The starting design was a 75-residue minibinder that sat with two helices against a largely helical face of its target, a CBS domain-containing protein from Archaea. All structures and binding effects described here were computed rather than measured, and they may be mistaken.

Target sequence: MRLAGVVKVLPTLDLNSTIEDVAKIFTSRGGDAVVVLENQMPVGMLSAFEVLEKIVEGANLDLAVKDLMNHNILIIDGDTNQKDAAEILLDHKHWMAVVTEKGGYKGVVTAGFLVKALI

Starting design: MAASRRESRAASQSYLRSLLAEFLEYRRTGRFRNESFTREDLREMFRQIRALRDAGRLTAEAAARVYARFVRRRR

Modelled complex:
Amino acid sequence: MRLAGVVKVLPTLDLNSTIEDVAKIFTSRGGDAVVVLENQMPVGMLSAFEVLEKIVEGANLDLAVKDLMNHNILIIDGDTNQKDAAEILLDHKHWMAVVTEKGGYKGVVTAGFLVKALI
Amino acid sequence: MAASRRESRAASQSYLRSLLAEFLEYRRTGRFRNESFTREDLREMFRQIRALRDAGRLTAEAAARVYARFVRRRR
Repeated sequence: MRLAGVVKVLPTLDLNSTIEDVAKIFTSRGGDAVVVLENQMPVGMLSAFEVLEKIVEGANLDLAVKDLMNHNILIIDGDTNQKDAAEILLDHKHWMAVVTEKGGYKGVVTAGFLVKALI
Repeated sequence: MAASRRESRAASQSYLRSLLAEFLEYRRTGRFRNESFTREDLREMFRQIRALRDAGRLTAEAAARVYARFVRRRR
């Protein structure tokens, strides 16, 4: 069973988007996180909690997301089966992975979801 | 029951949306949407919510109790 078939699609932004742009996505659409893209490739992530934390700490709202995003993201090919993907997530101690197909962003998966798929 | 768990998760995340909206409103107008809030109230509220998350005790109910303390302080 392909990983790409079970992804959740998170909103995306480019590297030069600002903290204010990300905050507006969360206030208008809701949700937990965004994926930062460079040329359709995921290069980072930001959670709503992290965005609020930076704002509370006094970050300039014009600061580019590339300067504060989490660069330590796990990327897994969408043709990976779910069992293998779960093992990769656990081995890397990540609770979430970004899924790509043909070099482009497809969505995300969580370790909790994949463990349930093992029945 | 499963709907209840999903509603609780959605409600707990809505406090972040609300806090972001308050801060963005303040940036735009110089006023918070809730006029009884100050910038320090929001900082302290977030600090308490972050402590709950770090302790693994953040729930919609716990976040709502934090929020209510700051609303009631002014009234």

On the binder's first helix, L16, L19, L20, F23 and L24 covered a hydrophobic patch formed by target A23, F26, A48, F49, L52 and I55. At its edges, binder Q13 hydrogen-bonded to target D32, and binder R17 to the backbone of target T27 and S28. From the second helix, F46 lay across target F49, L52, E53 and V56, while R50 formed salt bridges with target E53 and E57. Every swap below refers to the binder.

Trial 1 — Q13K/R50Y, binder against the target: a large predicted regression from the starting design, which remained the current lead. The variant could not be placed reliably on the target. Tyrosine cannot reproduce R50's salt bridges to target E53 and E57, and lysine changed the partner of target D32, so either swap could have been responsible.

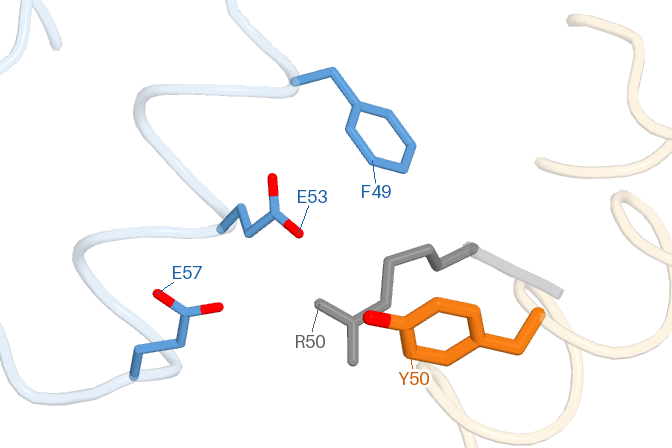
R50Y laid onto the starting pose beside target F49, E53 and E57, with the old side chain gray, the new one orange and target residues blue. Throughout, dashed lines are the polar contacts of just the one model drawn; the text goes by what most predictions agree on, which may be fewer bonds.

Trial 2 modeled A2P/F23W, which appeared to enhance predicted binding and became the current lead. Position 2 had no lasting contact with the target either way. F23 had rested on target I55, whereas W23 lay against L52 and V56, and binder L24 gained target L61. The broader indole ring probably covered this hydrophobic surface better, though the swaps were not separated.

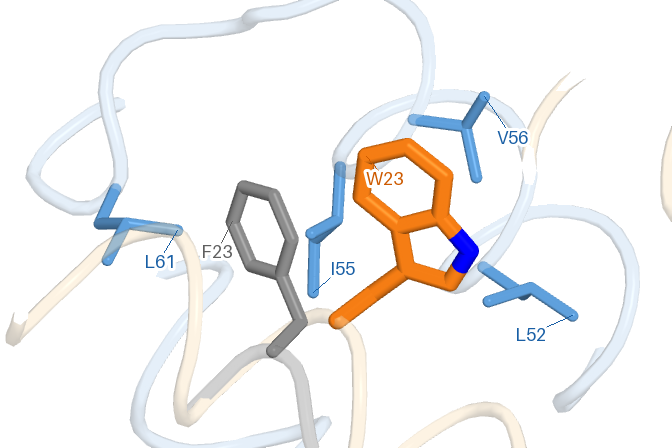
F23W with target L52, I55, V56 and L61.

For the binder carrying A21Q/W23P in trial 3, predicted association was strongly disfavored relative to the current lead. No dependable placement emerged. A21 had only grazed target T27, while W23 had covered L52 and V56. Proline removes that ring and breaks a helix's backbone hydrogen bonding, making it the likelier cause.

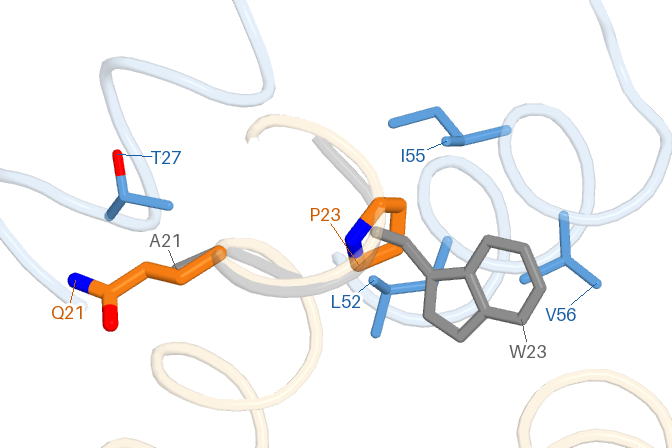
W23P and A21Q with target T27, L52, I55 and V56.

Trial 4 — R28S/R53K, binder against the target: essentially no predicted change, so the current lead stayed. Serine gave up R28's salt bridge to target E20, and binder L24 lost target L61. On the second helix, K53 leaned on target F49 as arginine had. The salt bridge was apparently dispensable, and lysine seemed an adequate long, basic substitute at 53.

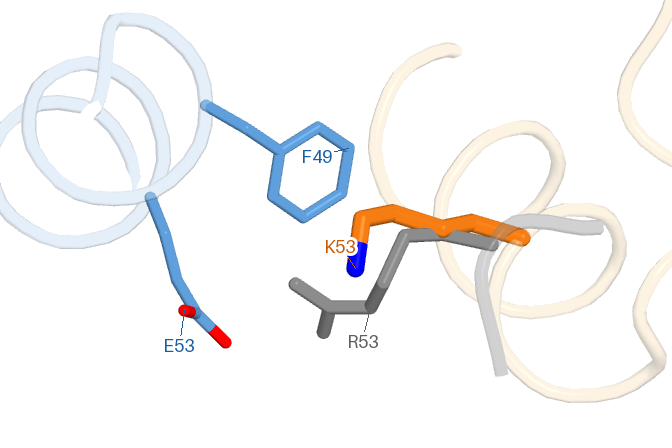
R53K with target F49 and E53.

Trial 5 modeled F46P/R53K, which appeared to impair predicted binding severely. The binder's position became uncertain. Since K53 had been tolerated in trial 4, suspicion fell on the proline, which removed the ring spanning target F49, L52, E53 and V56 and probably distorted the second helix.

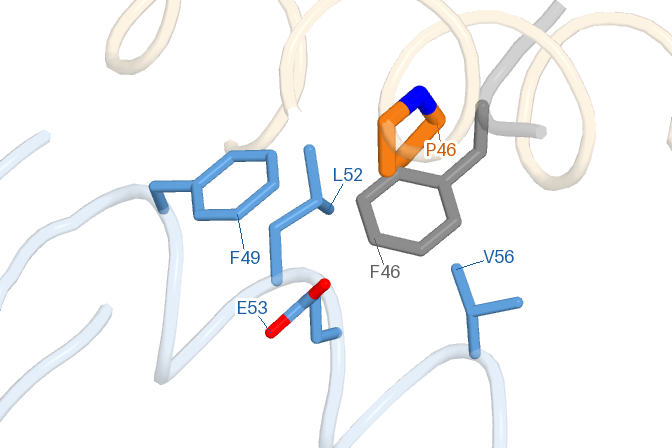
F46P with target F49, L52, E53 and V56.

For the binder carrying L16V/F46Y in trial 6, predicted association was strongly favored, and it became the current lead. L16 had been touching only target A48, while the shorter V16 met both A48 and F49. Y46 kept the phenylalanine's partners and added a hydroxyl, which may suit a site bordered by target E53.

Binder R17 also shifted, leaving target T27 and S28 to lie against F26 and hydrogen-bond to the backbone of G31, and binder Q13 came to rest on target D32. This suggested that the first helix had settled differently, but neither swap could be credited alone.

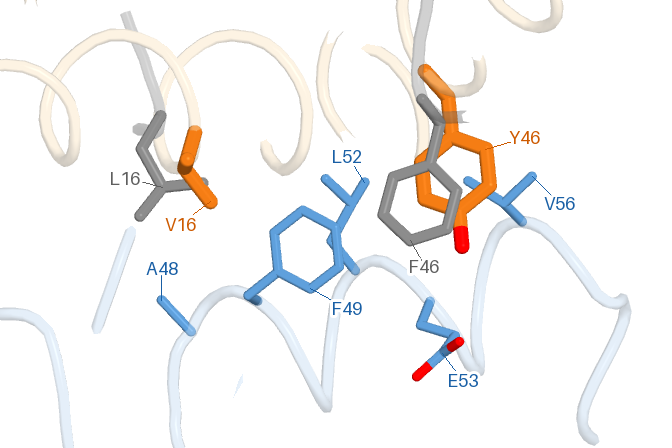
F46Y and L16V with target A48, F49, L52, E53 and V56.

Trial 7 — L24F/I49M, binder against the target: a predicted improvement, carried forward as the current lead. L24 had touched target A23 and L61, whereas the larger F24 spread over E20, A23, K24 and I55. On the second helix, I49 had hardly reached target F49, and the longer, flexible methionine settled against it.

Binder L58 also gained target F49, and binder R53 formed a salt bridge with target E53. These gains apparently outweighed the loss of the binder-to-target contacts from Q13 to D32, L20 to A23 and R28 to E20.

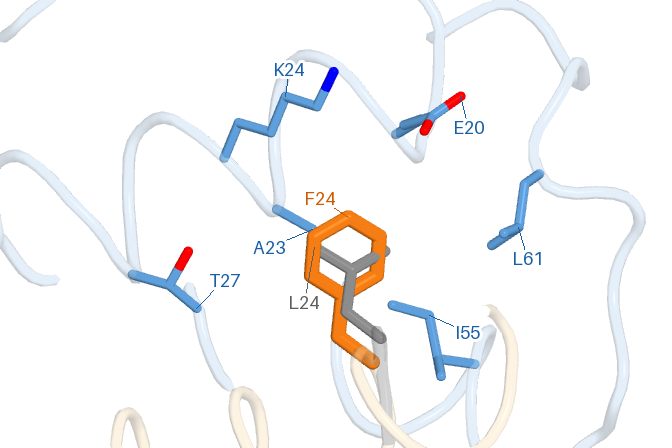
L24F with target E20, A23, K24, T27, I55 and L61.

Trial 8 modeled S12G/W23M, which appeared to impair predicted binding. Position 12 stayed clear of the target, M23 retained target L52 and V56, and binder Y46 even gained a hydrogen bond to target E53. The contacts therefore did not explain the decline. Methionine offers less surface than tryptophan and glycine tends to loosen a helix, so both were plausible causes.

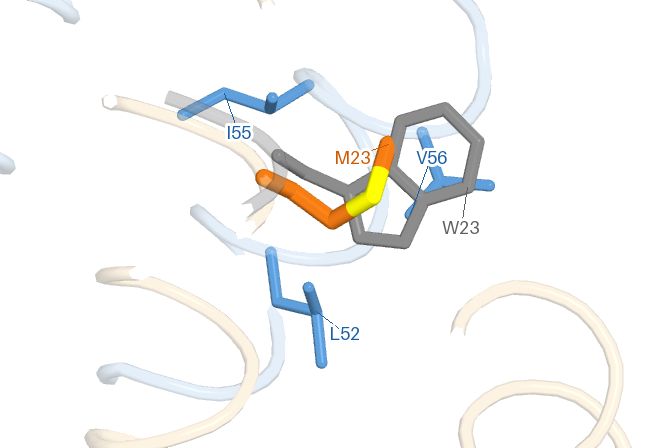
W23M with target L52, I55 and V56.

For the binder carrying Q13M/R39L in trial 9, predicted association was disfavored relative to the current lead. Q13 had only brushed target D32, while M13 reached D32, A48 and F49. Position 39 made no lasting contact in either form. The extra contacts brought no net benefit, perhaps because a nonpolar side chain suited the aspartate poorly or because the binder itself needed R39.

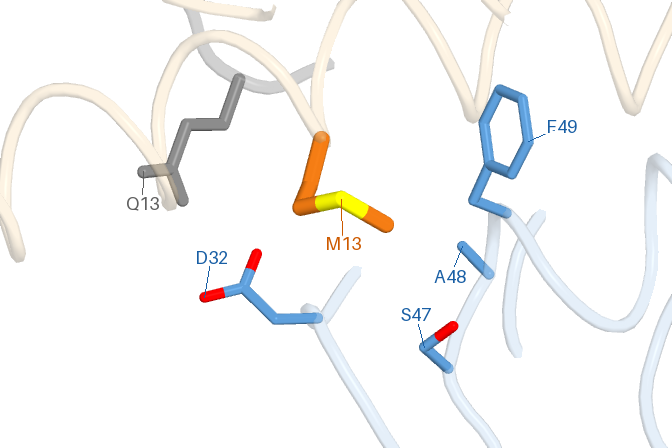
Q13M with target D32, S47, A48 and F49.

Trial 10 — L20M/Y46L, binder against the target: a large predicted regression from the current lead. No trustworthy arrangement of the complex was found. L20 had nestled among target F26, T27, V51 and L52, and Y46 had spanned F49, L52, E53 and V56. Both replacements were hydrophobic, which suggested that shape mattered at one or both sites.

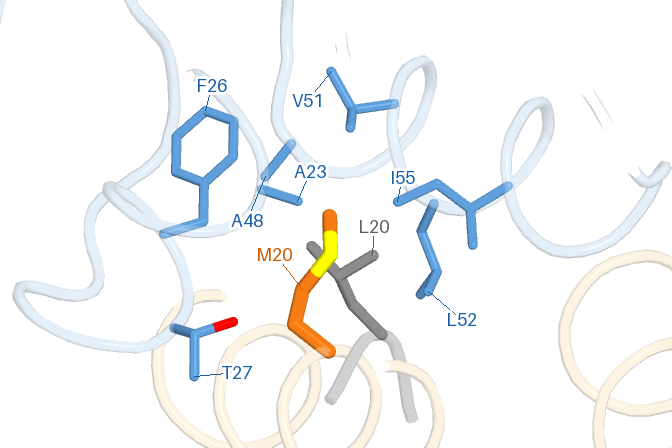
L20M with target A23, F26, T27, A48, V51, L52 and I55.

Trial 11 modeled R6E/F24N, which appeared to impair predicted binding greatly. The variant had no reliable fit to the target. R6 had made no lasting contact, so the more direct explanation was that small, polar asparagine could not replace the ring covering target E20, A23, K24 and I55. An effect of the charge reversal could not be excluded.

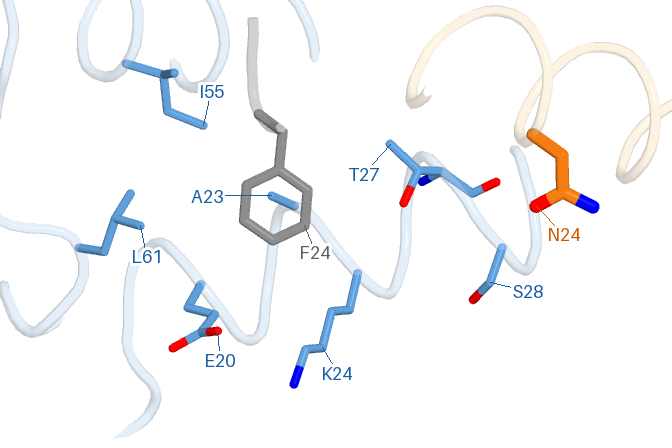
F24N laid onto the earlier design's pose, with target E20, A23, K24, T27, S28, I55 and L61.

For the binder carrying L20I/W23F in trial 12, predicted association was strongly disfavored relative to the current lead. I20 kept target V51 and L52 but traded F26 and T27 for A23 and A48. F23 touched target L52, I55 and V56, while binder F24 and R27 lost their side-chain packing against I55, and binder R17 lost its salt bridge to target D32. Isoleucine's branching near the backbone, together with the smaller ring, may have unsettled the first helix.

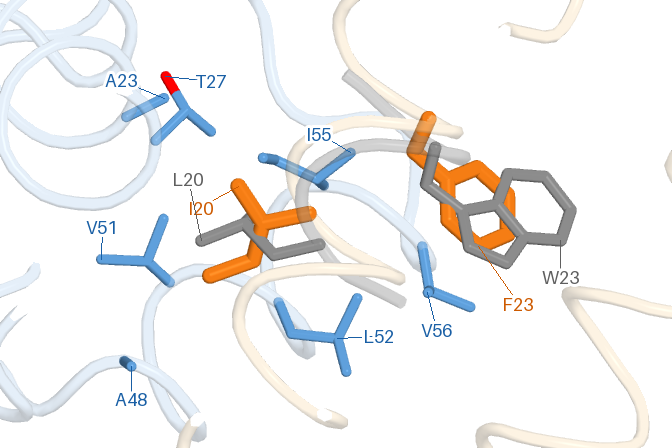
L20I and W23F with target A23, T27, A48, V51, L52, I55 and V56.

Trial 13 — A21K/R53Y, binder against the target: a large predicted regression from the current lead. K21 touched target T27 as alanine had. Y53 stayed against target F49 but could not keep the salt bridge to E53, and binder M49 lost F49. The tyrosine may have crowded its neighbor as well as removing a useful charge, although the lysine could also have contributed.

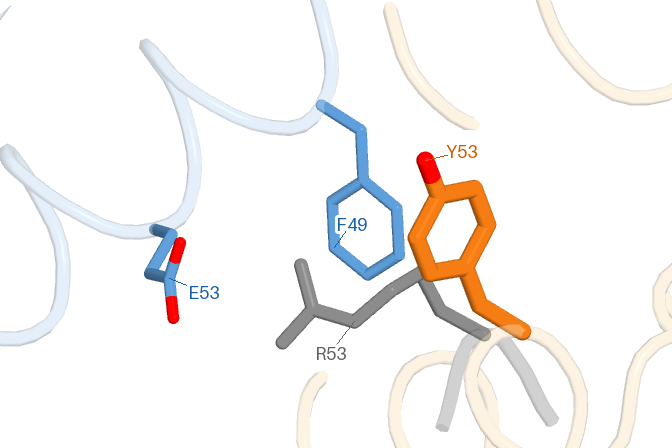
R53Y with target F49 and E53.

Trial 14 modeled R27S/L58W, which appeared to impair predicted binding. R27 had hydrogen-bonded to the backbone of target I55 and A59 while lying along I55, G58 and L61. The short serine retained only L61. In the binder's loop, W58 lost the contact that leucine had made with target F49. Either loss could account for the result.

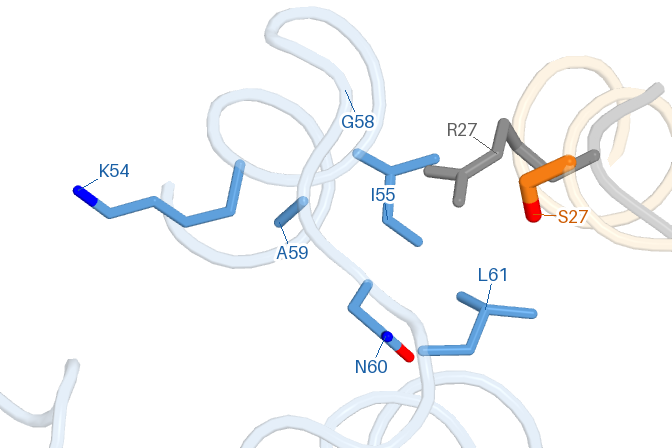
R27S with target K54, I55, G58, A59, N60 and L61.

For the binder carrying R17H/L58I in trial 15, predicted association was strongly disfavored relative to the current lead. I58 preserved the contact with target F49. H17 kept target G30 and G31, including the backbone hydrogen bond, but lost F26 and the salt bridge to D32. Histidine is shorter than arginine and mostly uncharged, which made it the more likely cause.

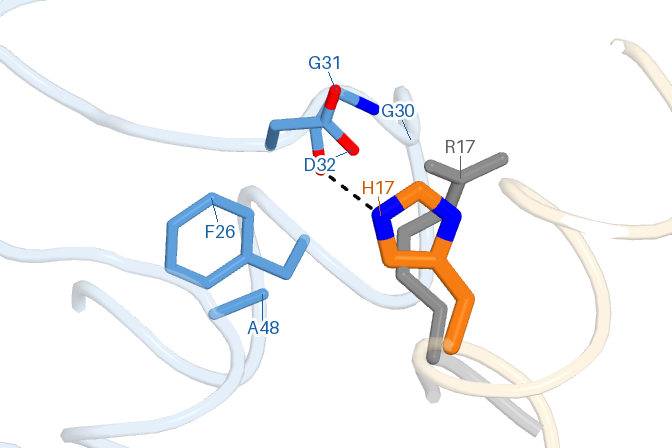
R17H with target F26, G30, G31, D32 and A48.

Trial 16 — R6D/R27L, binder against the target: a large predicted regression from the current lead. Unlike R6, D6 hydrogen-bonded to target T110 and the backbone of G112. L27 still touched target I55 and L61, but it lost G58 and the backbone hydrogen bonds to I55 and A59. Binder R53 also lost its salt bridge to target E53. Together with trial 14, this suggested that position 27 needed both reach and hydrogen-bond donors.

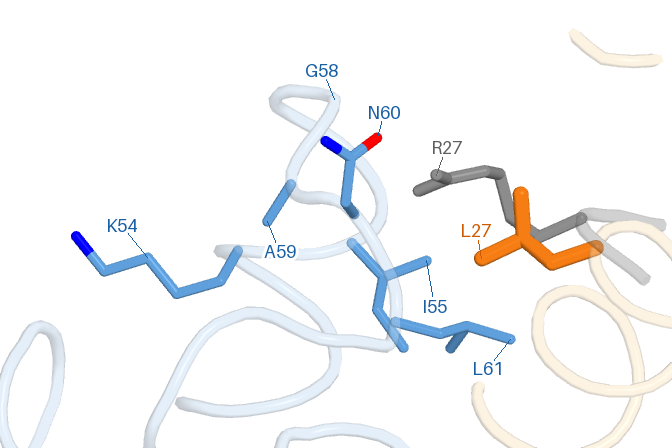
R27L with target K54, I55, G58, A59, N60 and L61.

The best design overall came from trial 7 and carried A2P/L16V/F23W/L24F/F46Y/I49M. Its interface was modeled with confidence, and its predicted binding was far better than the starting design's.

Final design: MPASRRESRAASQSYVRSLLAEWFEYRRTGRFRNESFTREDLREMYRQMRALRDAGRLTAEAAARVYARFVRRRR

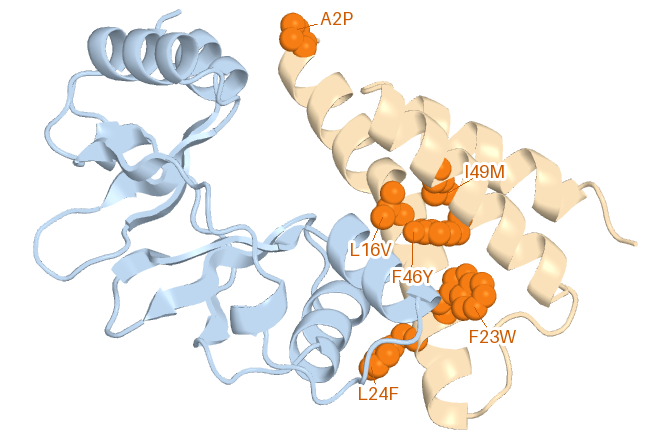
The whole final complex, with the target pale blue, the binder pale orange and side chains that differ from the start shown as orange spheres.

The predictions favored a closely fitted hydrophobic core, with the caveat that swaps were always made in pairs. On the binder's first helix, that meant a compact valine at 16 against target A48 and F49, leucine at 20 against F26, V51 and L52, tryptophan at 23 over L52 and V56, and phenylalanine at 24 between A23 and I55. The second helix did best with tyrosine at 46 across target F49, L52, E53 and V56, and with methionine at 49 joining the loop's L58 around target F49.

Around that core, the predictions favored long, basic side chains on the binder: R17 for target D32 and the G31 backbone, R27 for the I55 and A59 backbone, and R50 and R53 beside F49 and E53. Lysine was tolerated at 53 in an earlier design, and R28 appeared expendable. They argued against proline within the interface helices, smaller residues in place of the aromatics at 23, 24 and 46, reshaping L20, and trading these interface arginines for shorter or uncharged residues.